# Minibinder variants against an HTH iclR-type domain-containing protein

The target is an HTH iclR-type domain-containing protein from Pseudomonadota.

Target sequence (possibly a single domain): MLAQRTRTFLCQIARQARPITYQALAKALDLSPPNTIHQLTTALECLIEEDANAGHPLIATLVVSKGRGGLPARGFFDCARRVGRFDGSLSDPDGAFFYAAEFKLADTFWRRA

Starting minibinder sequence: SEAEMREALREAGRVVLRKSTTEQVEGFLRMTKRSLKNPQNPRRLQVFLEVAEEVAEQELERRRRQ

All structures and outcomes here come from a structure prediction model, and none has been tested experimentally.

## Contacts along the three binder helices

The first mutant is Met5→Phe + Leu9→Arg, in binder helix 1. In the starting design, which serves as the reference, Met5 grazes target Leu105 and Leu9 rests against target Ala101. Predicted affinity goes down sharply, and the pair is not kept. The model cannot place this binder reliably. A charge facing a nonpolar surface is a plausible cause, but the bulkier ring at position 5 could also contribute.

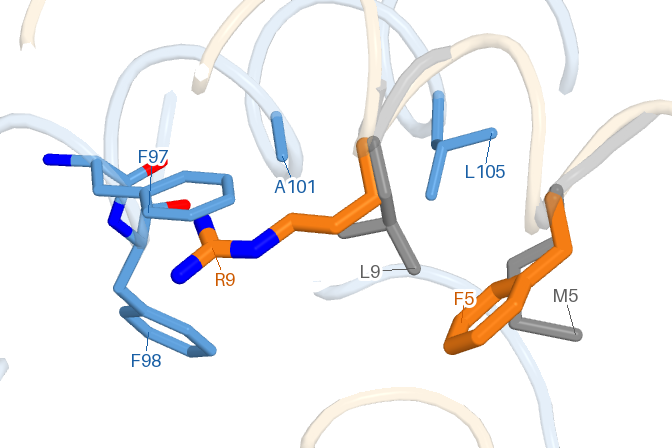
Met5→Phe + Leu9→Arg laid onto the reference pose, with old side chains in gray, new ones in orange, and target Phe97, Phe98, Ala101 and Leu105 in blue. Dashes in these pictures mark polar contacts in a single prediction; the description keeps to bonds found in a majority of the models.

Phe48→Glu replaces a ring in binder helix 3 that lies against target Phe97 and Phe98. The model suggests that this leaves affinity far lower than before, so Phe48 stays. No dependable pose emerges. Glutamate is costly to remove from water and probably makes a poor partner for two aromatic rings.

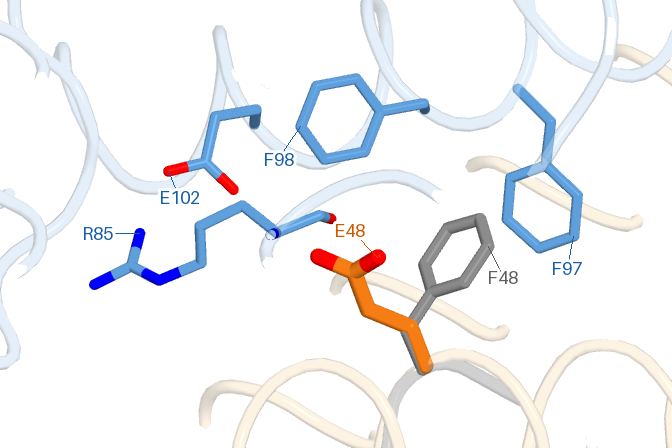
Phe48→Glu laid onto the reference pose, with target Arg85, Phe97, Phe98 and Glu102.

Ser20→Ile alters a binder loop residue that only brushes target Pro93. The mutant is predicted to lose much of its affinity and is set aside. Its placement is uncertain, and so faint an original contact does not explain the loss. The loop may need a shape that a small serine allows more readily than a larger residue.

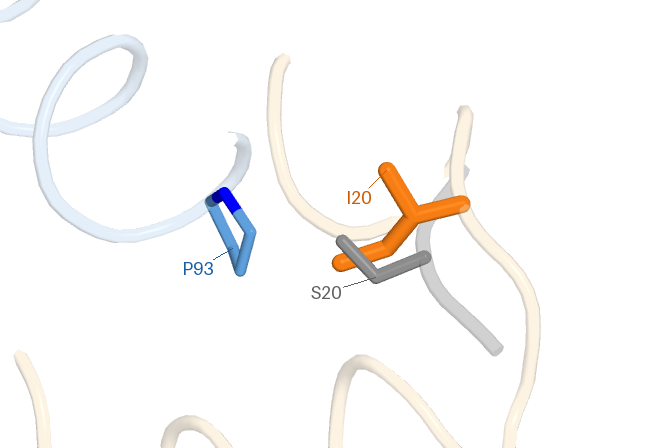
Ser20→Ile beside target Pro93.

Ser35→Asn + Ala52→Leu enlarges two small binder residues. Ser35, in helix 2, hydrogen bonds to target Asp87, while Ala52, in helix 3, sits against target Phe97. With both substitutions present, the binder's hold is expected to loosen greatly, and neither is retained. The model finds no convincing arrangement. Asparagine may misplace the hydrogen bond, or leucine may crowd the target ring.

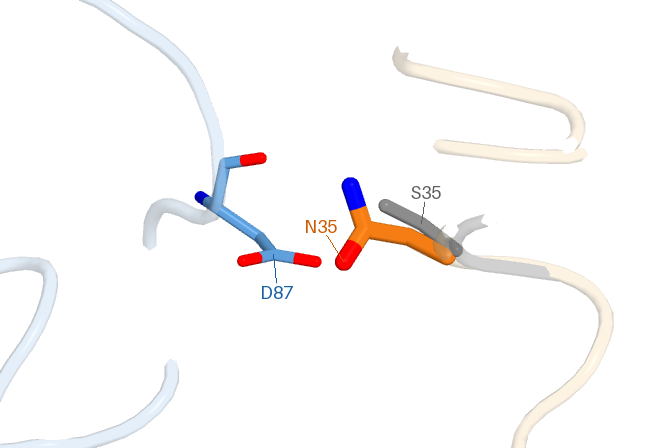
Ser35→Asn laid onto the reference pose, near target Asp87.

Phe28→Tyr adds a hydroxyl to a ring in binder helix 2 that contacts target Pro93, Asp94 and Phe97. Predicted affinity falls steeply, leaving the reference unchanged. There is no trustworthy pose to inspect, but the hydroxyl lengthens the side chain, perhaps beyond what the site can accommodate.

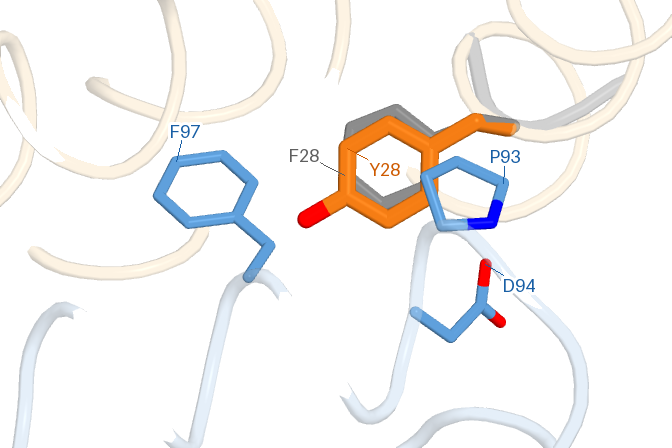
Phe28→Tyr laid onto the reference pose, with target Pro93, Asp94 and Phe97.

Phe48→Val puts a small hydrophobic residue where the binder's ring meets target Phe97 and Phe98. The model puts affinity well below that of the reference, which stands. The complex is again poorly defined. Hydrophobicity alone seems insufficient here: valine lacks the reach and flat face of phenylalanine, and is also less suited to a helix.

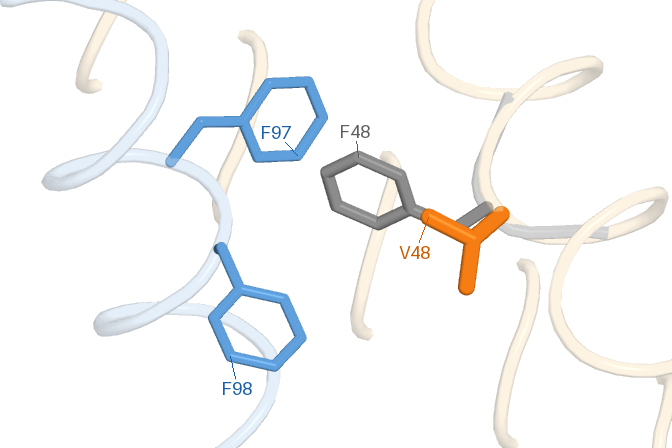
Phe48→Val laid onto the reference pose, with target Phe97 and Phe98.

## The target loop from Gly84 to Asp87

Leu45→Phe enlarges a residue of binder helix 3 that nestles against target Phe86 and Asp87. The mutant is expected to lose a great deal of affinity, so leucine remains. The model does not settle on a binding mode. A rigid ring may fit this loop less well than leucine's branched tip.

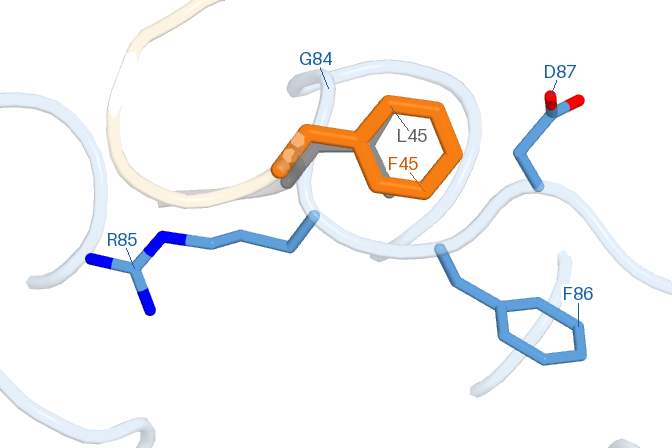
Leu45→Phe laid onto the reference pose, with target Gly84, Arg85, Phe86 and Asp87.

Pro42→Ala changes the binder loop leading into helix 3, where proline lies against target Gly84. With alanine there, the predicted hold loosens markedly, and the substitution is dropped. No reliable contacts can be assigned. Proline restricts the backbone, so removing it may cost both a contact and the loop's preferred shape.

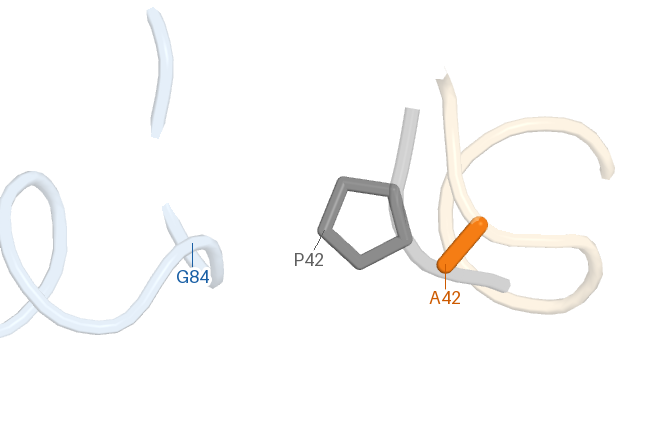
Pro42→Ala laid onto the reference pose, beside target Gly84.

Arg44→Thr shortens a binder side chain that forms a salt bridge with target Glu102 and lies along target Arg85, close to its like charge. Predicted affinity drops a long way, so Arg44 is kept. The mutant's position on the target is unresolved. The lost packing and salt bridge, or threonine's weaker helix preference, may outweigh any relief from repulsion.

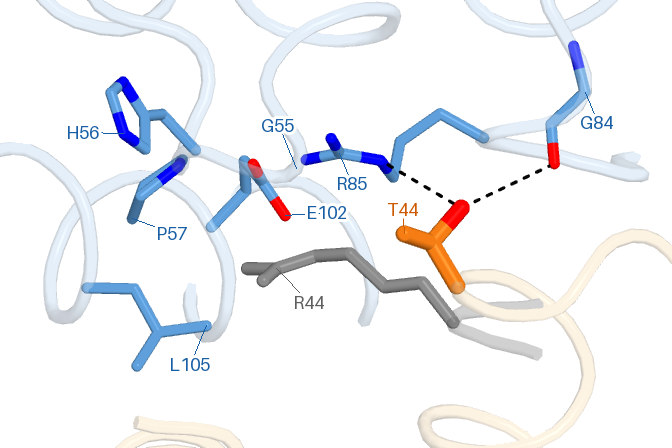
Arg44→Thr among target residues including Pro57, Arg85 and Glu102.

## The target helix from Asp94 to Leu105 and the loop before it

Ala8→Val adds bulk in binder helix 1, where alanine touches target Lys104 and Leu105. The model suggests that affinity ends up higher than before, and this mutant becomes the reference. Val8 keeps both partners and probably covers their nonpolar parts more fully. The gain comes even though binder Glu11 loses its salt bridge to target Lys104.

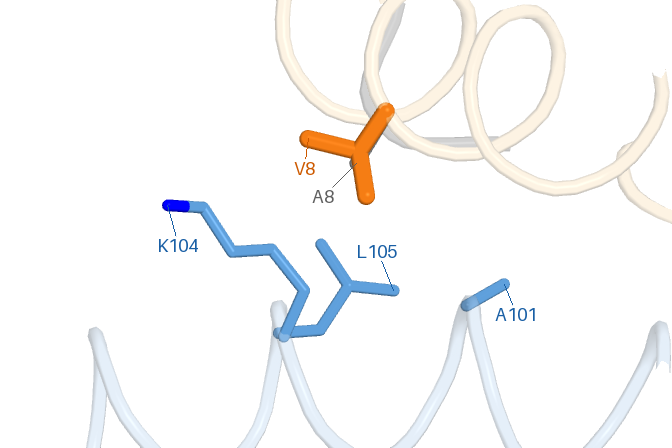
Ala8→Val with target Ala101, Lys104 and Leu105.

Phe28→His places a smaller, polar ring where the binder meets target Pro93, Asp94 and Phe97. The mutant is predicted to gain affinity, so the reference now carries Val8 and His28. Histidine retains those contacts and adds a hydrogen bond to target Asp94, the likely source of the benefit. Binder Ser35 also gains a bond to the backbone of target Asp87, while binder Leu9, Ala12 and Val16 lose packing against target Ala101, Phe97 and Pro93, respectively.

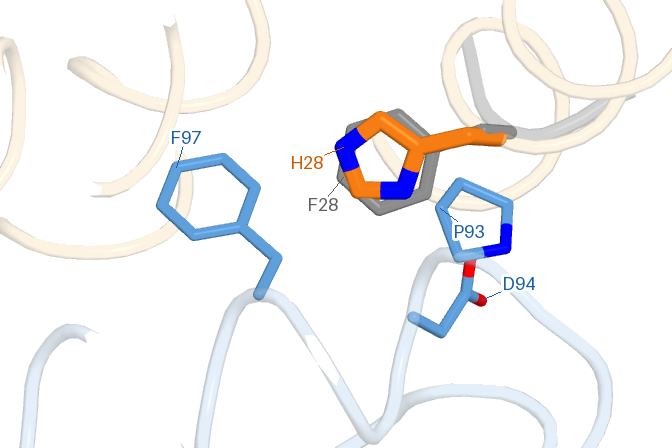
Phe28→His with target Pro93, Asp94 and Phe97.

Ser35→His + Pro42→Trp introduces two aromatic rings. In the reference, binder Ser35 bonds to both the side chain and backbone of target Asp87, and binder Pro42 rests on target Gly84. With this pair present, the modelled hold becomes much looser, and the reference stands. His35 keeps the backbone bond and leans on Asp87 but loses the side-chain bond, while Trp42 merely skims target Val83 and Gly84. Binder Met31 gains contact with target Gly88, and binder His28 loses its packing against target Asp94. Either new ring could be preventing a close fit.

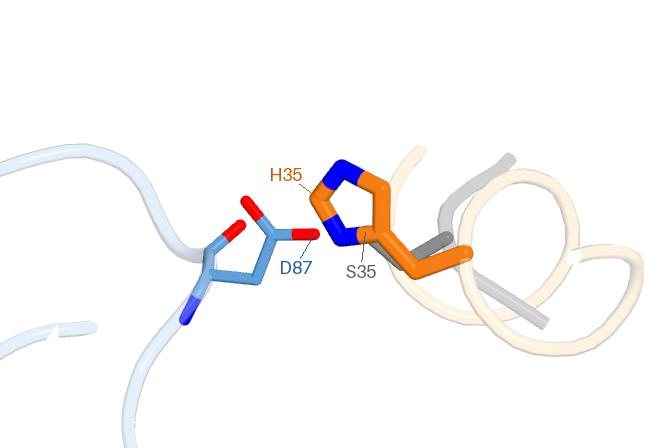
Ser35→His beside target Asp87.

His28→Val removes the binder ring that spans target Pro93, Asp94 and Phe97 and bonds to the aspartate. Predicted affinity goes down heavily, so histidine stays. Val28 reaches only Pro93, and binder Ser35 loses its bond to the backbone of target Asp87. Valine appears too short for the site, and its side chain cannot hydrogen bond.

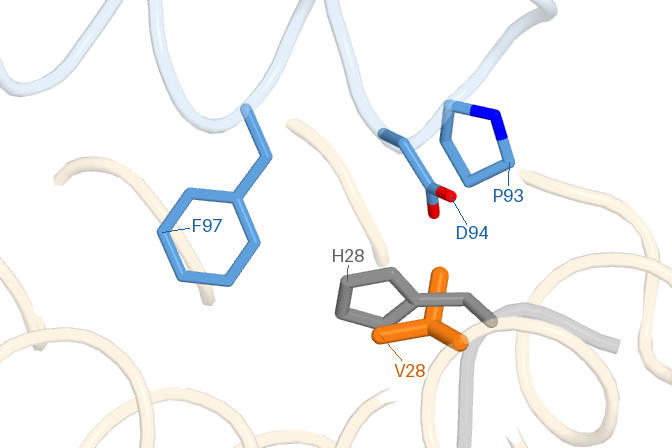
His28→Val with target Pro93, Asp94 and Phe97.

Glu11→Lys + Ser20→Glu changes two binder residues with only glancing contacts, to target Lys104 and Pro93 respectively. The model leaves affinity far lower than before, and neither substitution is carried forward. It offers no credible pose to explain why. Lys11 might repel target Lys104, or the larger residue at position 20 might disturb the binder loop, as suspected for isoleucine.

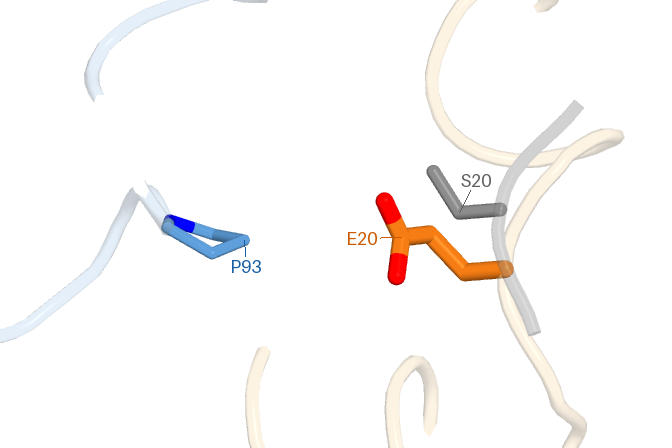
Ser20→Glu beside target Pro93.

## Around target Phe97 and Asp94

Phe48→Leu + Ala52→Leu reshapes binder helix 3, where both residues contact target Phe97 and Phe48 also meets target Phe98. The mutant is predicted to suffer a large loss of affinity and is discarded. It adopts a different pose, with Leu48 against target Gly55 and Arg85, and Leu52 against target Leu105. Two leucines apparently cannot reproduce the fit of a ring beside a methyl group, although their effects cannot be separated.

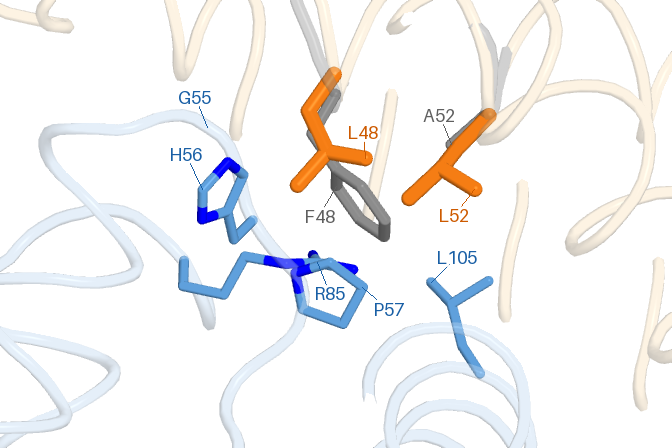
Phe48→Leu + Ala52→Leu, with the reference binder laid onto the new pose near target Gly55, His56, Pro57, Arg85 and Leu105.

His28→Gln + Ser35→Gly alters two hydrogen-bonding residues of binder helix 2. His28 bonds to target Asp94 amid target Pro93 and Phe97, and Ser35 bonds to target Asp87. With both replaced, the hold is expected to slacken greatly, so the reference is unchanged. Gln28 only grazes target Ser91 and Phe97, and Gly35 makes no lasting contact, though binder Leu9 returns to target Ala101. Losing the bonds to both aspartates is the likely cost, and glycine may also weaken the helix.

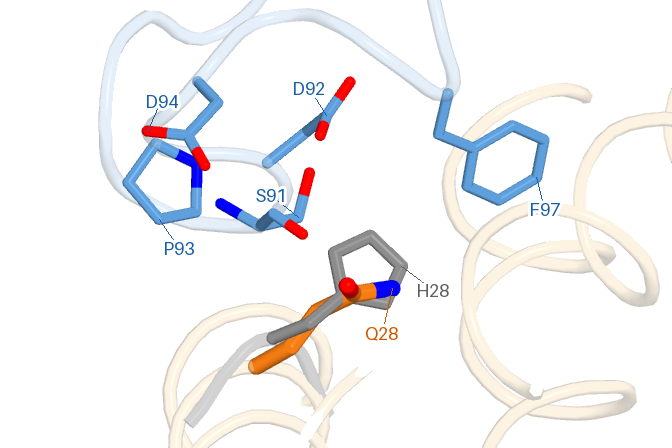
His28→Gln with target Ser91, Asp92, Pro93, Asp94 and Phe97.

His28→Leu puts a nonpolar side chain in place of the binder ring that touches target Pro93, Asp94 and Phe97. Predicted affinity goes down, and His28 remains. Leucine still contacts Pro93 and Asp94 but loses Phe97 and the hydrogen bond, and binder Ser35 loses its bond to the target backbone. Binder Gln24 and Met31 pick up target Pro93 and Ser89, respectively. These contacts and leucine's longer reach may explain why the loss is milder than with valine.

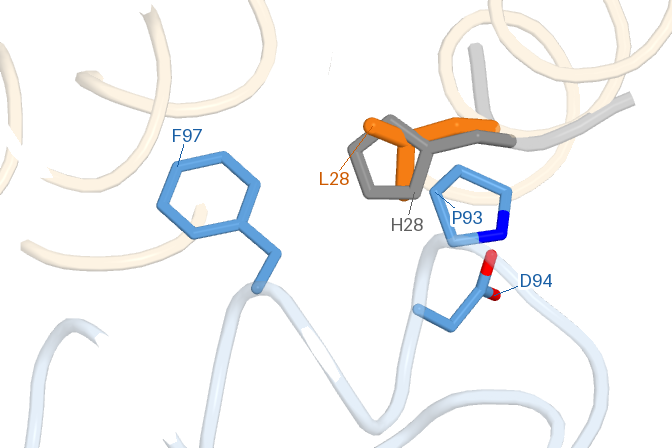
His28→Leu with target Pro93, Asp94 and Phe97.

Leu9→Ile + Met31→Arg changes binder helices 1 and 2. In the reference, Leu9 lightly touches target Phe97, Ala101 and Leu105, and Met31 brushes target Gly88, Ser89 and Asp94. The model suggests higher affinity than before, and both substitutions join the reference. Ile9 settles against Phe97 and Ala101, while Arg31 lies on Ser89 and forms a salt bridge with Asp94. Binder Leu17, Ser35 and Leu45 add packing against target Phe97, Asp87 and Gly84, respectively. Closer packing, the new charge pair or both could account for the gain.

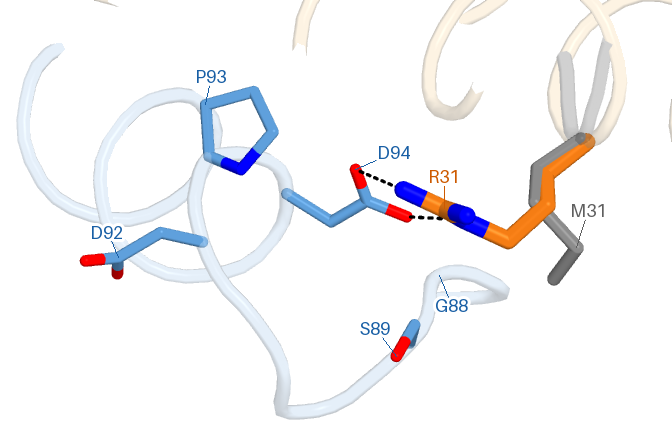
Met31→Arg with target Gly88, Ser89, Asp92, Pro93 and Asp94.

## The interface as a whole

The best design overall carries Ala8→Val + Leu9→Ile + Phe28→His + Met31→Arg, and its predicted binding ranks far above that of the starting design.

Final sequence: SEAEMREVIREAGRVVLRKSTTEQVEGHLRRTKRSLKNPQNPRRLQVFLEVAEEVAEQELERRRRQ

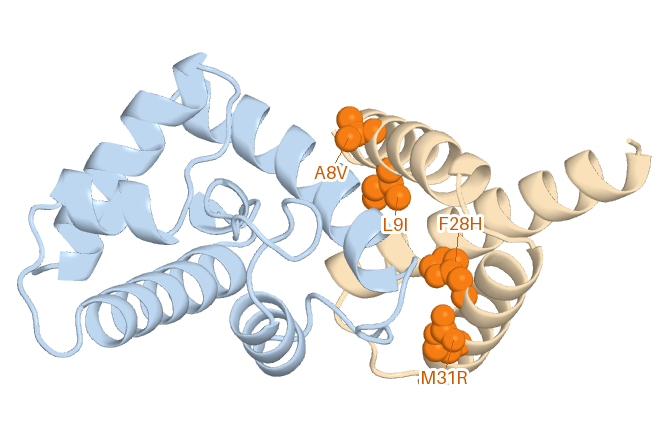
The whole final complex, with the target in pale blue, the binder in pale orange and the side chains that differ from the start as orange spheres.

The predictions favor closely fitted nonpolar residues along the target surface from Pro93 to Leu105. Binder helix 1 supplies Met5, Val8, Ile9, Ala12, Val16 and Leu17. From helix 3, the preferred arrangement is an aromatic Phe48 against target Phe97 and Phe98, with a small Ala52 alongside.

The two target aspartates are best served by polar partners. For Asp94, the predictions favor a compact, hydrogen-bonding histidine at binder position 28, supported by a positive Arg31, which is tested only together with Ile9. For Asp87, they favor the small hydroxyl side chain of binder Ser35, with binder Pro42, Arg44 and Leu45 covering the adjoining target loop.

The predictions argue against glutamate or valine at binder position 48, tyrosine or aliphatic residues at 28, a ring at 45, alanine at 42 and threonine at 44. Larger residues at 20 also fare poorly, despite serine's minimal contact with the target. Arginine at 9, leucine at 52 and replacements for Ser35 call for caution, though the evidence against them comes only from double mutants.